# Minibinder variants against a CopG family transcriptional regulator

The target is a CopG family transcriptional regulator.

Target sequence: MSTSKDPKTKLTVSIDRNVLKDAKKIASERRIPVSRLIENYLKFLAKPEVYCFKCGEKFSVNKAEVCAKCGWIICTKCKACRCSLSEESAEVAYHMRKVYEDLLGGRVK

Starting binder sequence: ESFRRSFRRRLRELAKVLMNIYYRRNGLSPTFDPNNPTIEDLEIAYSIFQSFVPKEEAEIFLFFFIIFLLN

In silico complex, binder last:
């Protein structure tokens, strides 16, 4: 049956059975629907943005300037870079950005 | 090296950082093995991560932990 342009739509995917089993187990424990996890990932792919650990804004990596001193992407709103963060926050932000870099095929500084 | 191996390595490094923060905050000796994480390990890492980022951002990475670190 063809669907109209309802606010809800369906996605059918083929996924490894063991992966799905583990995903359901953790998602159930946290009371997060697996569909919500998938949707959040798809939103990221459609509009790749990084999270500013200083002010909480999300900004596009394509429009961001790079700090000449520390080499990090400067937040487009508050102008924070690594130099503005605690060591703990900077360490987490660095590794989060390396994950994004691989996901987007590089070039997230 | 393939995308999958590099991506898994980055996720292991992030998980290790988060677990080390957990150990420091609780005065515990590190016991996390990044090459063989348990579900409990990743739930702890997720909880620590939520102290840095909003739930929506953290959920993206929970999905990655499940998909790529729990073989």
């Amino acid at each position: 049956m063809s669907t109209s342009k309802d606010p809800k739509t369906k996605l059918t995917v083929s996924i490894d059975r063991n992966v799905l089993k583990d995903a359901k187990k953790i998602a159930s424990e946290r009371r997060i629907p697996v569909s919500r996890l998938i949707e959040n990932y798809l939103k990221f792919l459609a509009k790749p943005e990084v999270y500013c650990f200083k002010c909480g804004e999300k900004f596009s990596v394509n429009k961001a300037e790079v700090c000449a001193k520390c080499g990090w992407i400067i937040c487009t709103k508050c102008k924070a870079c690594r130099c503005s963060l605690s060591e703990e926050s900077a360490e987490v932000a660095y590794h989060m950005r390396k994950v994004y870099e691989d996901l987007l095929g590089g070039r997230v500084k | 090296e393939s995308f999958r191996r590099s991506f898994r390595r980055r996720l292991r490094e992030l998980a290790k950082v988060l677990m080390n923060i957990y150990y420091r905050r609780n005065g515990l000796s590190p016991t996390f093995d990044p090459n063989n994480p348990t579900i409990e390990d990743l739930e702890i890492a997720y909880s620590i991560f939520q102290s840095f980022v909003p739930k929506e951002e953290a959920e993206i990475f929970l999905f990655f932990f499940i998909i790529f670190l729990l073989n």

All structures and binding effects here are computed rather than measured, and they may be mistaken.

## Round 1

The binder swaps are p.Glu43Leu and p.Ile66Glu. Glu43 lies near the target's like-charged Glu29 and makes a backbone hydrogen bond to Arg30, while Ile66 rests against target Ala23 and Ile26.

Predicted binding is unchanged, and the starting design stays. Leu43 has no stable partner, and Glu66 touches target Ile26 and forms a salt bridge with Arg30. Lost packing by binder Ile39 and Tyr46 may offset that bridge.

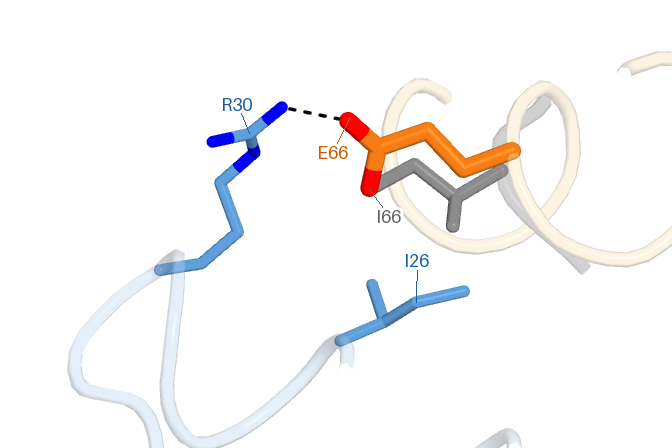
The p.Ile66Glu swap, with the old binder overlaid on the new pose, the old side chain gray, the new orange, and target Ile26 and Arg30 blue. Only one of the repeated predictions is pictured each time, with dashes for its possible hydrogen bonds; the text counts only contacts that most of the models share.

## Round 2

This round pairs p.Arg24Leu with p.Ile39Leu. Binder Arg24 grazes target Glu88 and Glu91, and Ile39 leans on target Ile26.

Computed binding holds level, so neither swap is kept. Leu24 makes no lasting contact, while Leu39 meets target Lys25 and Ile26, suggesting that either aliphatic side chain serves there.

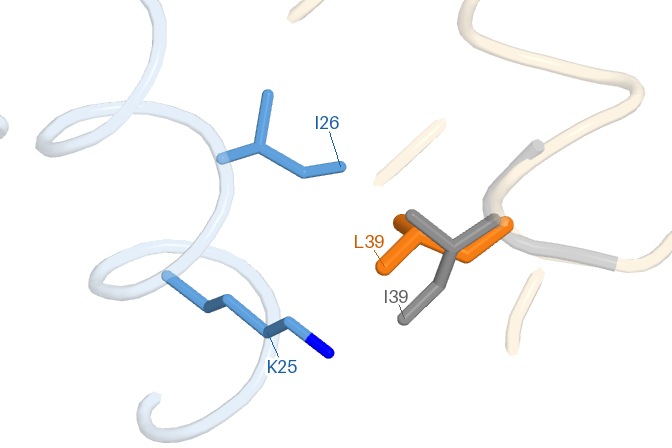
The p.Ile39Leu swap beside target Lys25 and Ile26.

## Round 3

Here p.Phe52Val accompanies p.Phe61Tyr. Binder Phe52 nestles among target Phe53, Glu88, Ser89 and Val92, and Phe61 lies against target Met96, Val99 and Tyr100.

Predicted affinity falls, and the pair is dropped. Val52 reaches only target Phe53 and Val92. Tyr61 keeps the old ring's partners and adds a hydrogen bond to the Met96 backbone. The cost could come from valine's smaller surface, from burying a polar hydroxyl, or from both.

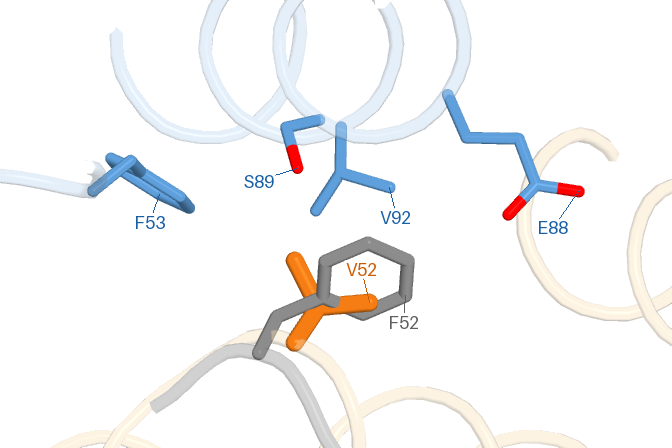
The p.Phe52Val swap with target Phe53, Glu88, Ser89 and Val92.

## Round 4

The binder's first helix receives p.Phe7Met and p.Glu13Arg. Phe7 covers target Val99 and Leu103 and makes a backbone hydrogen bond to Asp102, while Glu13 skims target His95.

Predicted binding is unchanged, and neither swap is retained. Met7 preserves the ring's contacts, and Arg13 settles against target His95. Flexible, nonpolar methionine appears to be an adequate substitute on this patch.

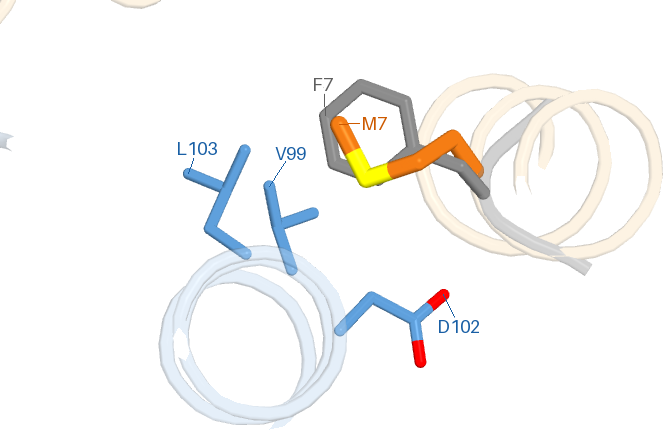
The p.Phe7Met swap with target Val99, Asp102 and Leu103.

## Round 5

The swaps are p.Leu14His and p.Glu56Ser. Leu14, in the binder's first helix, contacts target His95, and Glu56, in the third, brushes target Asn40.

The modelled interaction gets far weaker, and both are discarded. The binder cannot be placed reliably, so its new contacts are unknown. A polar histidine may disrupt a nonpolar helix face, although this round cannot separate the swaps.

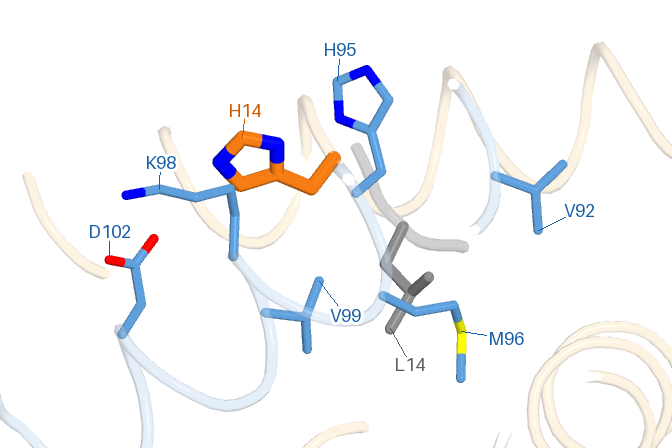
The p.Leu14His swap with target residues including Val92, His95, Met96 and Val99.

## Round 6

This variant combines p.Ser47Lys and p.Lys55Asp. Binder Ser47 hydrogen-bonds to target Arg30, and Lys55 sits near the target's similarly positive Arg36.

Predicted affinity stays about the same, and the pair is set aside. Neither new residue engages the target steadily, but binder Glu43 gains a salt bridge with Arg30. That bridge and the relief of repulsion may balance the lost hydrogen bond.

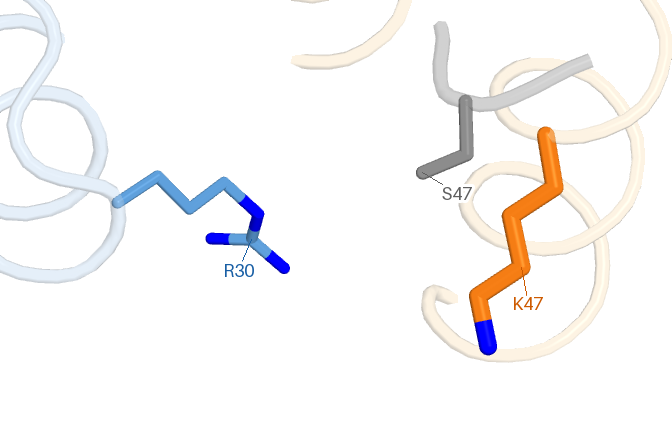
The p.Ser47Lys swap and target Arg30.

## Round 7

The binder's third helix takes p.Glu56Met and p.Leu62Ser. Glu56 only just reaches target Asn40, whereas Leu62 presses against target Ile26.

Computed binding does not shift, so the starting design stands. Met56 remains peripheral, and Ser62 loses the Ile26 contact. Binder Phe63 and Ile67 now meet target Ala23, which may compensate.

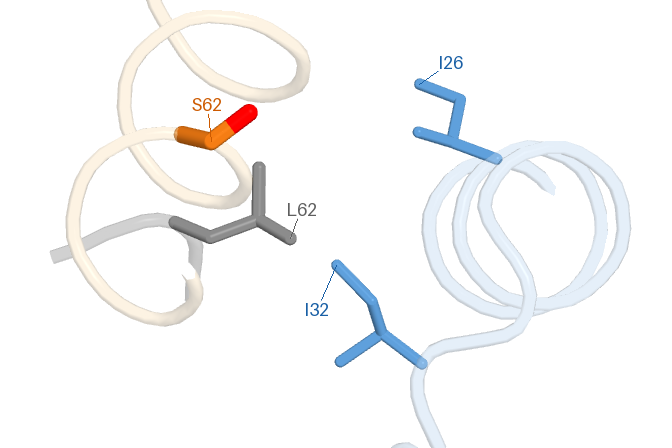
The p.Leu62Ser swap with target Ile26 and Ile32.

## Round 8

Here p.Phe7Met is paired with p.Glu43Ser. Binder Phe7 lies over target Val99 and Leu103, with a backbone hydrogen bond to Asp102. Glu43 neighbors target Glu29 and has a backbone hydrogen bond to Arg30.

The modelled interaction is about as strong as before, and neither swap stays. Met7 keeps the nonpolar contacts without the hydrogen bond, and Ser43 keeps its link to Arg30. Removing the negative charge near Glu29 seems insufficient in this pairing.

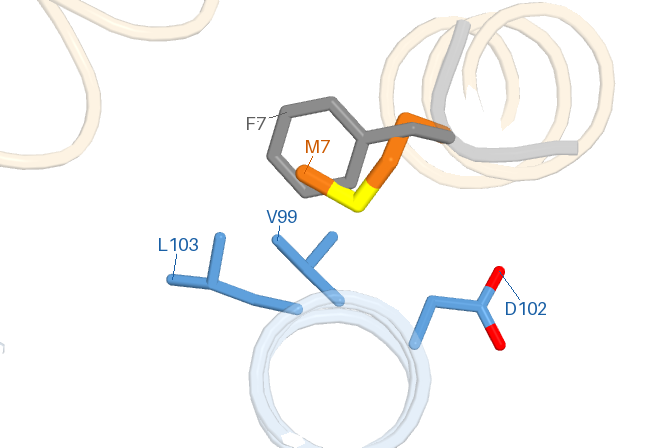
Target Val99, Asp102 and Leu103 around the p.Phe7Met swap.

## Round 9

The swaps are p.Glu43Ile and p.Glu59Asp. Binder Glu43 adjoins target Glu29 and Arg30. Glu59 touches target Ile32 and Leu37, forms a salt bridge with Arg36 and hydrogen-bonds to Asn40.

Predicted binding is unchanged, and the pair is not adopted. Ile43 makes only glancing contacts, as does the shorter Asp59, which loses the salt bridge and hydrogen bond. The contacts do not explain why this costs so little.

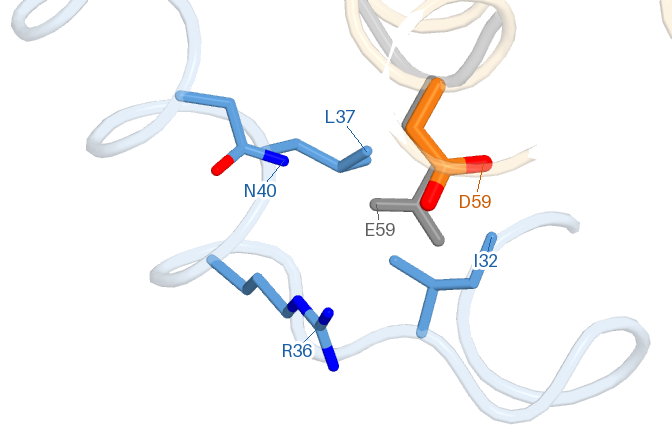
The p.Glu59Asp swap with target Ile32, Arg36, Leu37 and Asn40.

## Round 10

This round joins p.Glu56Ser to p.Phe63Trp. Binder Glu56 grazes target Asn40, and Phe63 sits against target Leu37, Ile38 and Tyr41.

Predicted affinity holds steady, and neither swap is kept. Ser56 has no stable contact, and the bulkier Trp63 retains only Leu37. Because Ser56 is tolerated here, His14 becomes the likelier cause of the loss in round 5.

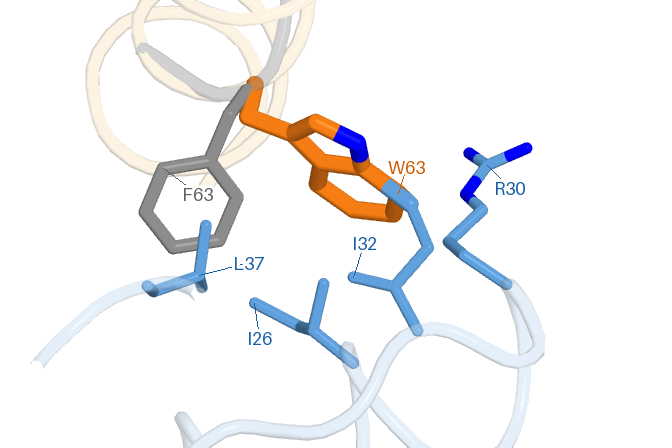
The p.Phe63Trp swap with target Ile26, Arg30, Ile32 and Leu37, the old binder overlaid on the new pose.

## Round 11

The binder receives p.Phe3Ala and p.Glu56Arg. Phe3 rests on target Asp102 and Leu103, while Glu56 lies at the fringe by target Asn40.

Computed binding stays level, leaving the starting design in place. Ala3 loses the ring's contacts, and Arg56 approaches the target's like-charged Lys43. Both look unfavorable, so these positions probably contribute little.

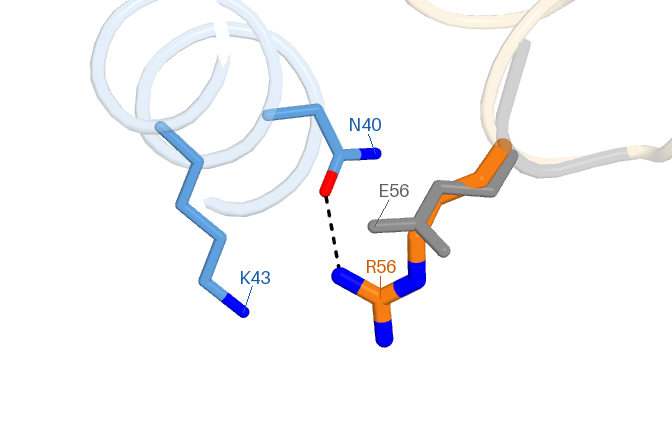
The p.Glu56Arg swap with target Asn40 and Lys43.

## Round 12

The swaps are p.Ser6Arg and p.Phe63Leu. Binder Ser6 hydrogen-bonds to target Asp102, and Phe63 contacts target Leu37, Ile38 and Tyr41.

Predicted binding is improved, and this variant becomes the best design so far. Arg6 lies along target Asp102 in a salt bridge, and Leu63 keeps Leu37 and Tyr41. Binder Ile60 also gains target Phe44, and binder Glu56 pairs with target Lys58. Charge pairing and an easier fit for the third helix are both plausible reasons, but neither swap is tested alone.

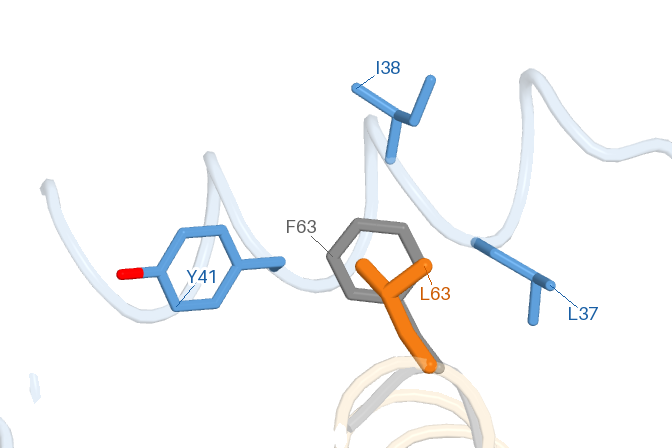
The p.Phe63Leu swap with target Leu37, Ile38 and Tyr41.

## Round 13

The design carrying Arg6 and Leu63 takes p.Phe49Ile and p.Phe61Asp. Binder Phe49 touches target Val92 and Met96, and Phe61 covers target Met96, Val99 and Tyr100.

Predicted affinity is essentially the same, and the pair is left behind. Ile49 keeps only Met96, and Asp61 hardly reaches the target. Replacing a ring with a charge beside nonpolar residues is usually costly, and the contacts leave this tolerance unexplained.

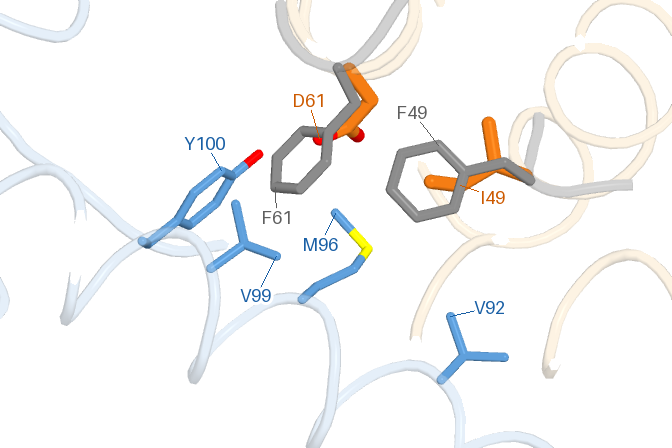
The p.Phe61Asp and p.Phe49Ile swaps with target Val92, Met96, Val99 and Tyr100.

## Round 14

Here p.Glu13Arg accompanies p.Asn71Gln. Binder Glu13 skims target His95, and the terminal Asn71 brushes target Val19.

Computed binding is unchanged, so neither is retained. Arg13 again leans on His95, and Gln71 stays as loosely engaged as the asparagine. Both sites may be too peripheral to matter much.

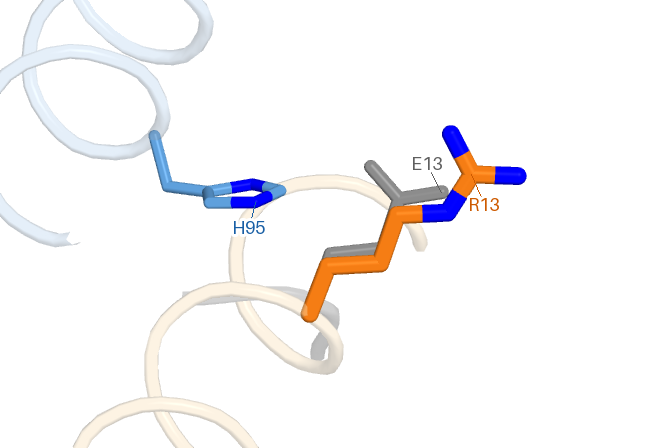
The p.Glu13Arg swap beside target His95.

## Round 15

The third helix receives p.Glu57Gln and p.Phe64Leu. Binder Glu57 contacts target Tyr51 and Met96 and hydrogen-bonds to Tyr100. Phe64 spans target Tyr41, Val99 and Leu103.

The modelled interaction keeps its strength, and the best design so far stands. Gln57 reproduces the glutamate's contacts, suggesting that the charge is dispensable. Leu64 touches the ring's partners only lightly, perhaps offset by a new salt bridge from binder Arg10 to target Glu101.

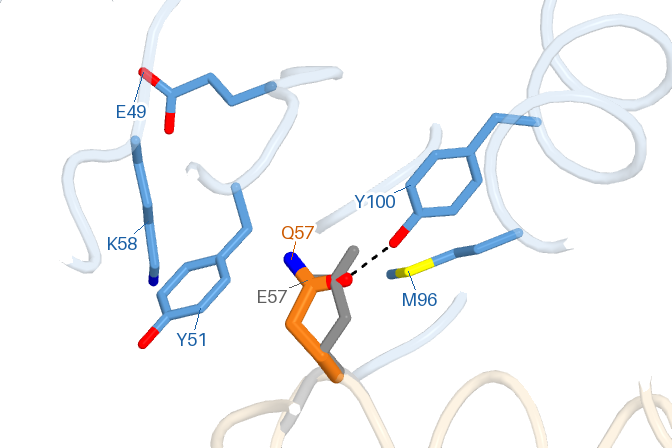
The p.Glu57Gln swap with target residues including Tyr51, Met96 and Tyr100.

## Round 16

The swaps are p.Arg10Val and p.Val17Asn. Binder Arg10 touches target Val99 and the like-charged Lys98 and forms a salt bridge with Asp102. Val17 meets target Glu91 and His95.

Predicted binding is unchanged, and both are set aside. Val10 keeps only Val99, while Asn17 retains the valine's partners and hydrogen-bonds to Glu91. That bond and reduced repulsion may make up for the missing bridge.

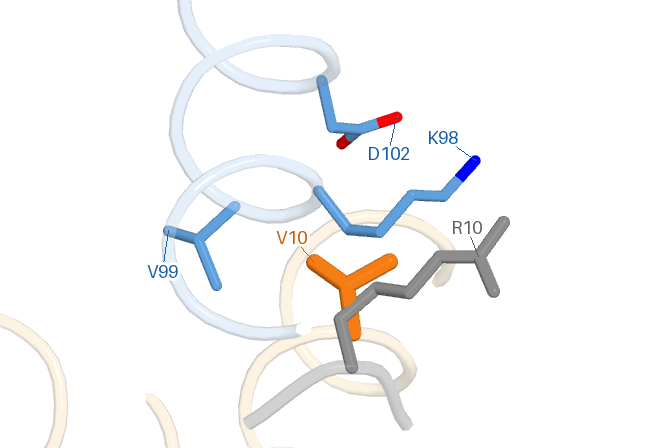
The p.Arg10Val swap with target Lys98, Val99 and Asp102.

## Round 17

The second helix takes p.Glu43Ile and p.Phe49Leu. Binder Glu43 sits near the target's negative Glu29, and Phe49 rests on target Val92 and Met96.

Predicted affinity rises, making this the best design so far. Ile43 lies against target Arg30, Leu49 keeps Met96, and binder Tyr46 moves from target Arg30 to Ile32. Trading repulsion for nonpolar contact may help. However, Ile43 brings no gain alongside Asp59 in round 9, so Leu49 or the surrounding sequence may also matter.

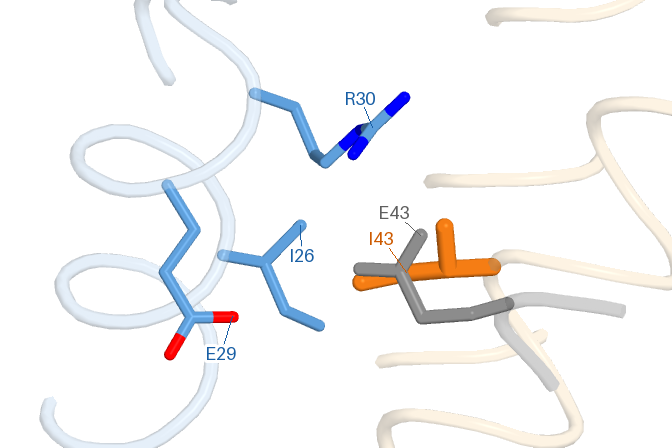
The p.Glu43Ile swap with target Ile26, Glu29 and Arg30.

## Round 18

This round combines p.Ser47Asp and p.Phe64Leu. In the best design so far, binder Ser47 has no stable partner, and Phe64 contacts target Tyr41, Val99 and Leu103.

Computed binding goes up, and both swaps are kept. Asp47 forms a salt bridge with target Arg30, which binder Tyr46 also touches again, while Leu64 keeps only Tyr41. The bridge is a plausible reason, since Leu64 brings no gain in round 15, but the different backgrounds prevent crediting either swap alone.

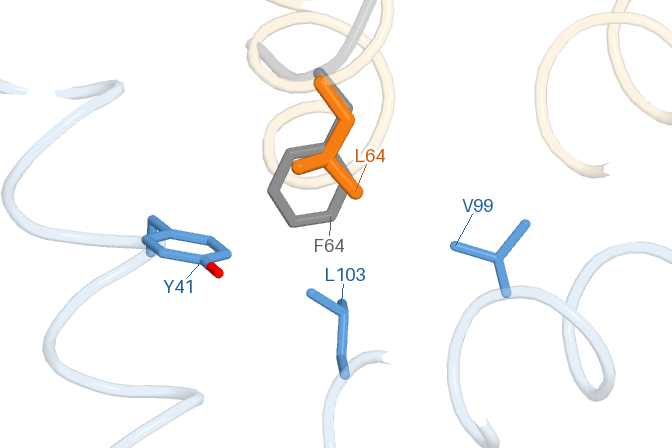
The p.Phe64Leu swap with target Tyr41, Val99 and Leu103.

## The resulting design

The round 18 variant is the best overall, with predicted binding far stronger than that of the start. It carries p.Ser6Arg, p.Glu43Ile, p.Ser47Asp, p.Phe49Leu, p.Phe63Leu and p.Phe64Leu.

Final binder sequence: ESFRRRFRRRLRELAKVLMNIYYRRNGLSPTFDPNNPTIEDLIIAYDILQSFVPKEEAEIFLLLFIIFLLN

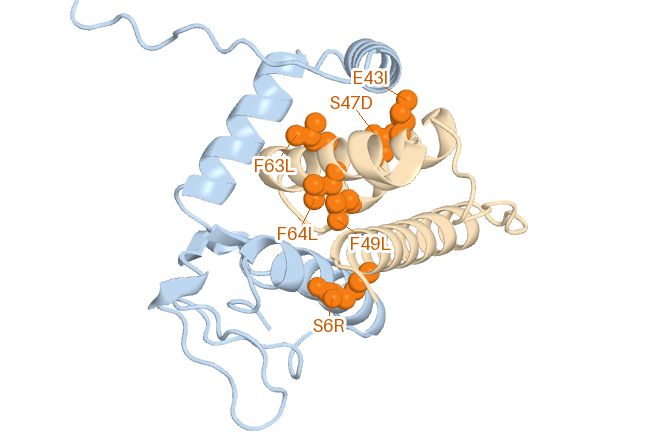
The whole final complex, with the target pale blue, the binder pale orange and side chains that differ from the start as orange spheres.

## What the target wants from a binder

The predictions favor a nonpolar face against target Val92, His95, Met96 and Val99, supplied by binder Phe7, Leu11, Leu14, Val17, Leu18, Leu49, Phe52 and Phe61. Binder Ile60, Leu63 and Leu64 cover another patch, formed by target Leu37, Tyr41 and Phe44. Larger is not always better: each improving pair replaces a phenylalanine with leucine, at binder position 49, 63 or 64.

Around these patches, the predictions favor complementary charges, with arginine at binder position 6 facing target Asp102 and aspartate at 47 facing target Arg30. They also favor uncharged isoleucine at 43, beside target Glu29. Each of these preferences rests on paired swaps.

The changes to avoid are histidine at binder position 14, the likely source of the largest predicted loss, and valine at 52 combined with tyrosine at 61. Keeping Leu14 and Phe52 is therefore the cautious choice. Binder positions 3, 10, 59, 61 and 62 can shed contacts with little predicted effect in the pairs tried, so a modelled contact alone does not show that a residue is needed.